The target was a DUF3077 domain-containing protein from Herbaspirillum: MPDTQTSEVSRARLFKSFSWHHTEVPPSEKKMLVEYAHDVGNGMATLLSLMEFNEIETSDDRPLLSAVDRGALLRLAITTSRMLAKVAEEQIDAANKAHLQQ

The starting design was an 80-residue minibinder: SVLEFLKEWILVFINLAERLIERIKDREEEGNEEKKEIAKSLALDVAKALVFFLELYGDEDDKELKEKVEEIVKKVLKAV

Predicted complex (target, then binder):
Amino acid sequence: MPDTQTSEVSRARLFKSFSWHHTEVPPSEKKMLVEYAHDVGNGMATLLSLMEFNEIETSDDRPLLSAVDRGALLRLAITTSRMLAKVAEEQIDAANKAHLQQ
Amino acid sequence: SVLEFLKEWILVFINLAERLIERIKDREEEGNEEKKEIAKSLALDVAKALVFFLELYGDEDDKELKEKVEEIVKKVLKAV
């Protein structure tokens, strides 16, 4: 059952991070940002690995990704990276605001 | 717009998973174990991402998308 528990914990962390983007910031904001960064980082590693593999396959005249696929993956990488940066910036701003109000 | 964004990425990753499954079969038939294993590893990563994106998507009324993701994840697990 370890694999099931690990998978469920990962999903719970991801759901909490996404919820934070949609609604008000939950009380454990730094913990959720770390979980979101972990998931986005893994997603970026996957995207970049696909692009790298496609370059290798293209050199063997067996391309995996069309130009449209590559554009979509690049757009995902750009959008997701900007979202992570914005989430981190909002956490910094919120923490600074809370400190000033003490 | 968040649901539309997530659905776009789920559809992209479904397509990528299908291509990776085909590539696994091609490289196996060619006897290229190194590229076969890379394709297997990437297919697993894509399937994991699909499960997480579908859970984030959360639109229970879009049963067709859920079925497509479940089908492709099953195919990936069978191919690796």

The site was largely helical. It comprised a hydrophobic surface (target L47, L50, F53, L73 and L76), an adjoining loop (R62 to S66) and several charged helical residues (D39, E57, D60, D69 and R75). The starting binder engaged it through helices 1 and 2. All structures and binding changes described here were predicted computationally rather than observed. Each round introduced substitutions into the best design so far, termed the template.

## Round 1: L16→I + R27→Y

In helix 1, binder L16 rested on target L65, while R27 formed salt bridges with target E57 and D60 near the like-charged R62. With both substitutions included, the binder was predicted to outbind the starting design, and it became the template. I16 reached target L50, L65 and L73, and Y27 lay against target F53 and hydrogen-bonded to E57. Broader hydrophobic contact or reduced repulsion may have contributed.

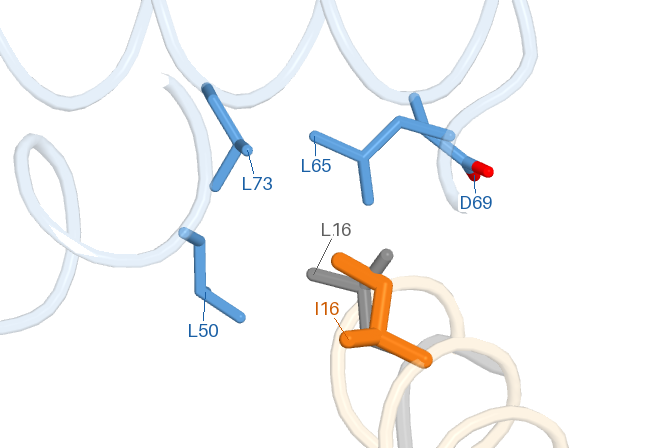
L16→I near target L50, L65, D69 and L73, with the old side chain gray, the new one orange and target residues blue. These views use one predicted model apiece and draw its polar contacts as dashes; the text counts only contacts that most of the models share.

## Round 2: I16→L + Y27→Q

Binder I16 contacted target L50, L65 and L73, and Y27 engaged target F53 and E57. The pair was a large predicted loss for binding and was discarded. L16 retained only target L65, and Q27 merely grazed target E57 and R62. Reduced hydrophobic packing at either position could have been responsible.

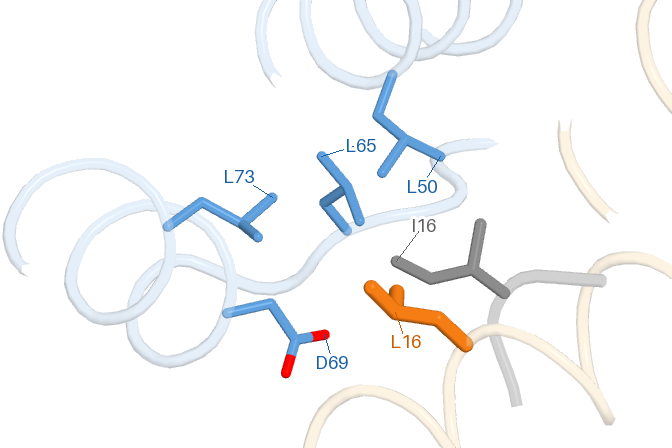
I16→L beside target L50, L65, D69 and L73.

## Round 3: F5→V + F52→D

Binder F5, in helix 1, touched target T79, and F52, in helix 2, touched target W20. The substituted form performed better than the template in the model and replaced it. The pose shifted, placing V5 on target M83 and D52 against target D39. Neighboring carboxylates usually repel, so the benefit may have come from the repositioning, which also brought binder V2 onto target M83.

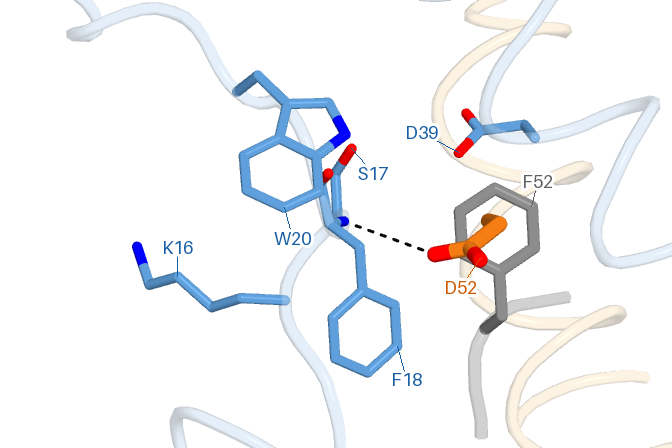
F52→D with target K16, S17, F18, W20 and D39.

## Round 4: F13→L + D52→F

Binder F13, in helix 1, covered target T46, L47 and L50, while D52 adjoined target D39. For predicted binding, the combination was harmful, and it was dropped. L13 scarcely reached target L73, and F52 lay on target D39. The pose shifted and binder V2 and V5 left target M83, suggesting a looser fit of helix 1.

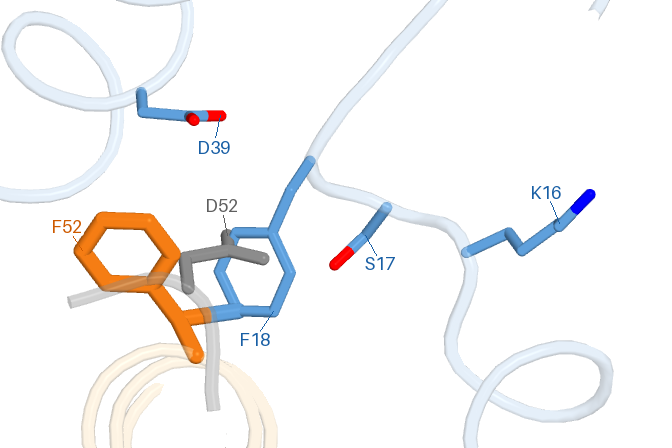
D52→F with target K16, S17, F18 and D39.

## Round 5: Y27→H + V51→W

Binder Y27 engaged target F53 and E57, and V51, in helix 2, touched target F15. Relative to the template, the substitutions made the modelled interaction weaker, and neither was kept. H27 preserved the hydrogen bond to target E57 but not the F53 contact, while W51 stayed on target F15. Lost aromatic packing was a plausible cause, although a cost from the bulky tryptophan was not excluded.

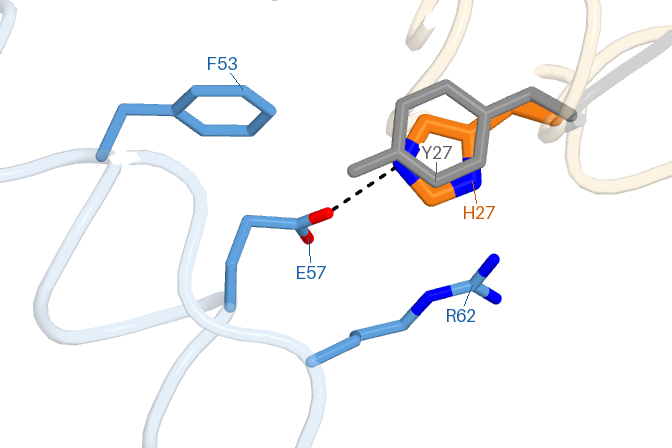
Y27→H near target F53, E57 and R62.

## Round 6: W9→G + F13→L

In helix 1, binder W9 contacted target G43, M44, L47 and L76 and hydrogen-bonded to T80; F13 covered target T46, L47 and L50. Carrying both substitutions, the binder was expected to outbind the template, which it replaced. G9 made only marginal contact, L13 met target L47 and L73, and binder V5 moved onto target R75 and T79.

The contacts did not readily explain the gain, particularly as glycine tends to destabilize helices. Removing bulk may have let other residues seat better: in this design, binder F53 contacted the target residues that W9 had touched.

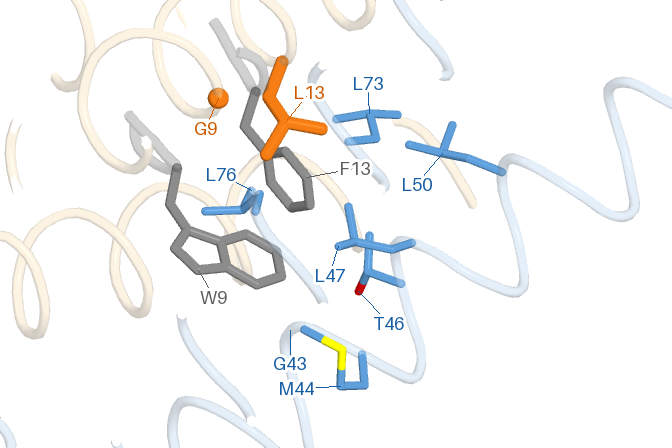
W9→G + F13→L among target G43, M44, T46, L47, L50, L73 and L76.

## Round 7: V46→Y + L56→N

In helix 2, binder V46 touched target L50, and L56 lay against target Y36, D39 and T80. The pair was a large loss for computed binding and was rejected. In a shifted pose, Y46 contacted target T46 and L50, while N56 made only a hydrogen bond to target D39. Crowding by tyrosine, loss of leucine packing, or both probably disturbed the fit.

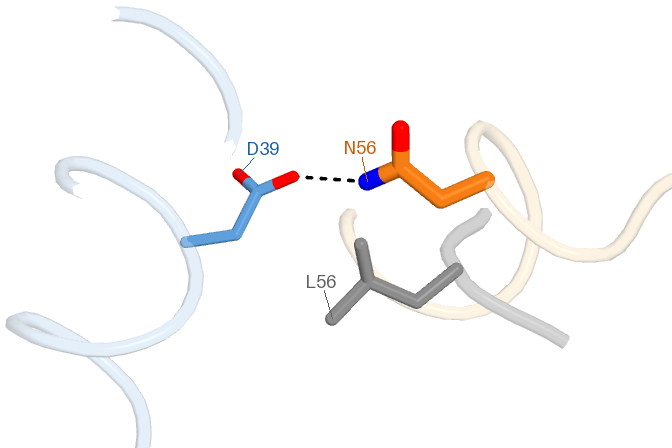
L56→N beside target D39, with the old binder laid onto the new pose.

## Round 8: Y27→L + A49→S

Binder Y27 engaged target F53 and E57, and A49, in helix 2, touched target T46. The variant performed on a par with the template in the prediction and was not adopted. L27 had no persistent contact, whereas S49 hydrogen-bonded to target T46. Binder L20 and K35 moved against target F53, possibly compensating for the missing ring.

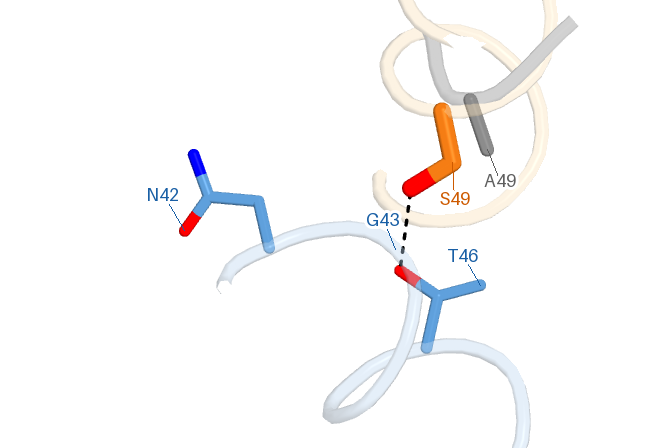
A49→S near target N42, G43 and T46.

## Round 9: L42→E + D45→Q

In helix 2, binder L42 rested on target S49 and F53, and D45 made a backbone hydrogen bond with target T46. For predicted binding, the change was inconsequential, and the template stood. E42 preserved both contacts and hydrogen-bonded to target S49, perhaps offsetting the faint contact of Q45 with target T46.

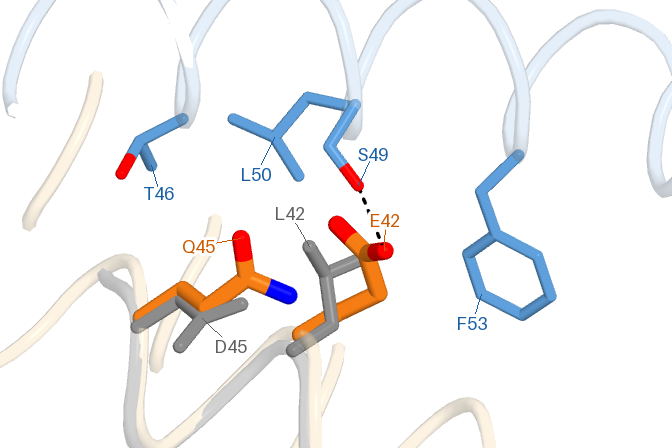
L42→E + D45→Q with target T46, S49, L50 and F53.

## Round 10: D52→F + E55→A

Binder D52 adjoined target D39 and hydrogen-bonded to N42, while nearby E55 only brushed the target. The substitutions made the modelled interaction neither stronger nor weaker and were not retained. F52 contacted target Y36, D39 and V40, and A55 had no lasting partner. The added packing may have balanced the lost hydrogen bond and the contacts surrendered by binder V2 and L6.

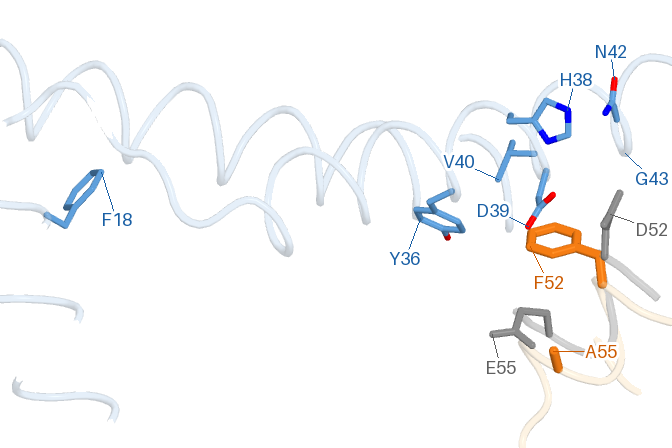
D52→F + E55→A with target F18, Y36, H38, D39, V40, N42 and G43.

## Round 11: V5→Y + L77→W

Binder V5 touched target R75 and T79, and L77, in helix 3, touched target R11. With these substitutions, the binder was predicted to track the template closely, and the template was kept. Y5 had the same partners as valine, W77 grazed target L14, and binder E8 lost its salt bridge to target R75. The larger rings apparently added little useful surface.

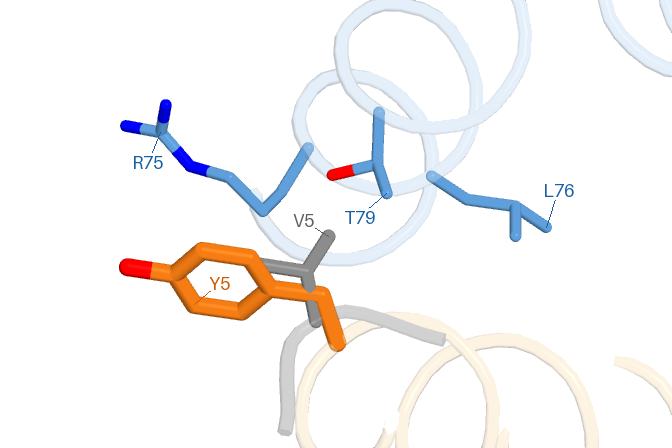
V5→Y beside target R75, L76 and T79.

## Round 12: V51→K + L56→M

Binder V51 lightly touched target F15, S17 and F18, and L56 contacted target Y36, D39 and T80. The pair was computed to be binding-neutral and was set aside. K51 remained peripheral, while M56 met target D39, V40, T80 and M83. Methionine probably preserved the hydrophobic role of leucine.

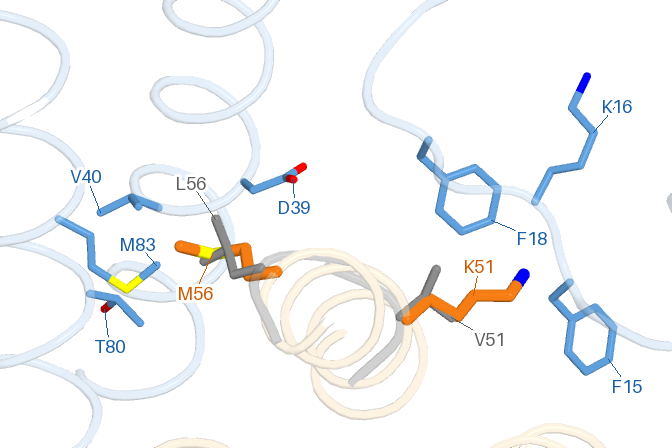
V51→K + L56→M with target F15, K16, F18, D39, V40, T80 and M83.

## Round 13: E30→D + L54→W

Binder E30, in helix 1, formed a salt bridge with target R62; L54, in helix 2, had no stable target contact. This form performed on a par with the template in the model and was not carried forward. Neither new residue engaged the target consistently, but binder D26 paired with target R62, probably replacing the lost bridge.

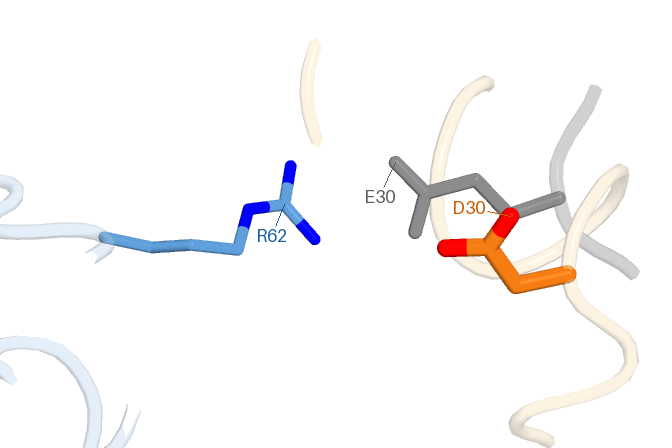
E30→D near target R62.

## Round 14: D52→F + F53→Y

Binder D52 contacted target D39 and N42, and binder F53, in helix 2, sat among target G43, M44, L47, L76 and T80. The change was inconsequential for predicted binding, leaving the template in place. F52 spread over target S17, Y36, D39 and V40. Y53 retained target L76 and T80 and hydrogen-bonded to the G43 backbone, so new interactions may have offset its narrower packing.

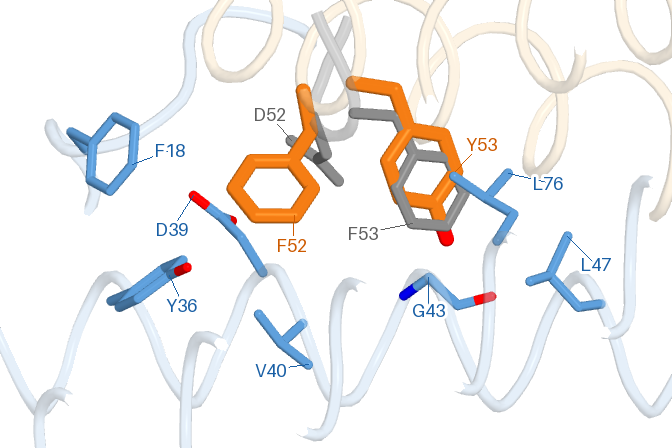
D52→F + F53→Y with target F18, Y36, D39, V40, G43, L47 and L76.

## Round 15: R19→Q + A47→S

Binder R19, in helix 1, hydrogen-bonded to the target L64 backbone and formed a salt bridge with D69; A47, in helix 2, touched target F15. The computed interaction was neither stronger nor weaker, and the template was unchanged. Q19 leaned on target L64, and S47 made no sustained contact. The arginine's polar interactions may have offered little net benefit over solvation.

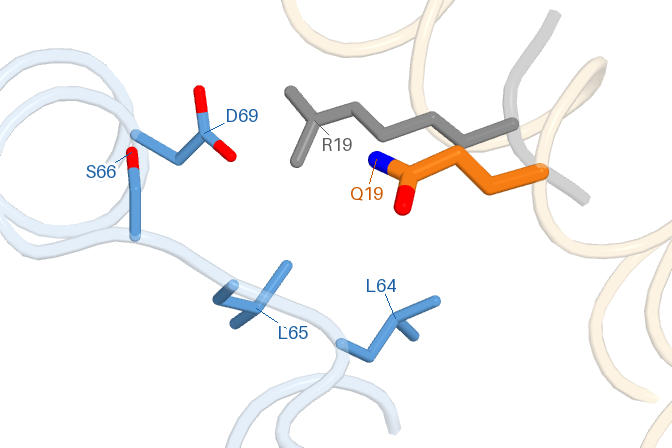
R19→Q beside target L64, L65, S66 and D69.

## Round 16: A49→S + E70→D

Binder A49 touched target T46, while E70, in helix 3, had no regular target partner. With both substitutions, binding was expected to track that of the template, which was retained. S49 again hydrogen-bonded to target T46, and D70 stayed unengaged. Loss of the bond between binder D52 and target N42 may have cancelled any gain.

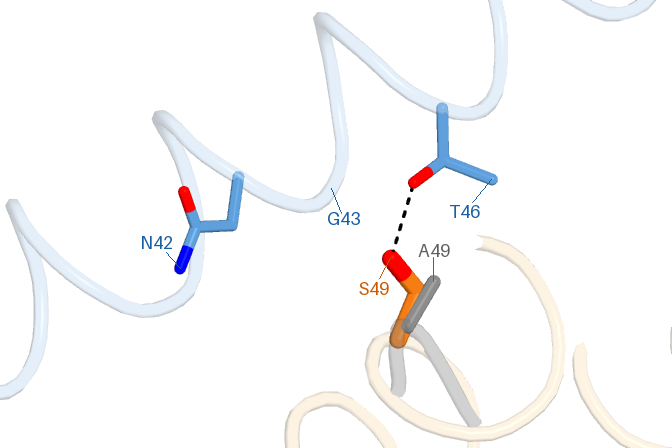
A49→S with target N42, G43 and T46.

## Final design and interface preferences

The best design was that of round 6, carrying F5→V + W9→G + F13→L + L16→I + R27→Y + F52→D. It was predicted to bind far better than the starting design, with a confidently modelled interface.

Its sequence was: SVLEVLKEGILVLINIAERLIERIKDYEEEGNEEKKEIAKSLALDVAKALVDFLELYGDEDDKELKEKVEEIVKKVLKAV

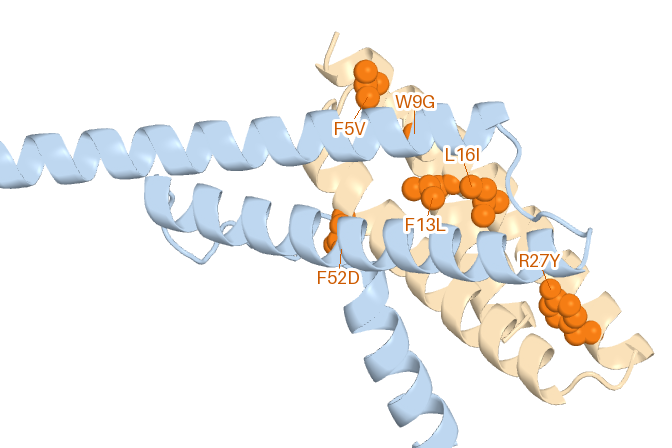
The final complex, with the target pale blue, the binder pale orange and side chains differing from the start as orange spheres.

Because substitutions came in pairs, preferences at single positions remained inferences. The predictions favored a hydrophobic center, with binder L13, I16 and V46 covering target L47, L50, L65 and L73, and an aromatic ring at binder position 53 against target L76 and T80. Smaller residues at binder positions 9 and 13 were favored together, whereas L13 fared worse alongside W9 and F52. Around target F53, E57 and the adjoining loop, the favored arrangement combined binder Y27, offering a ring and a hydrogen bond, with the basic R23 and K35.

Binder positions 5, 19, 30, 42, 45, 49 and 52 tolerated alternatives in the final template, and added hydrogen bonds brought no evident gain. The predictions favored a compact side chain at position 46 and leucine or methionine at 56. They argued against pairing bulk at 46 with a short polar residue at 56, and against exchanging Y27 for glutamine alongside L16 or for histidine alongside W51.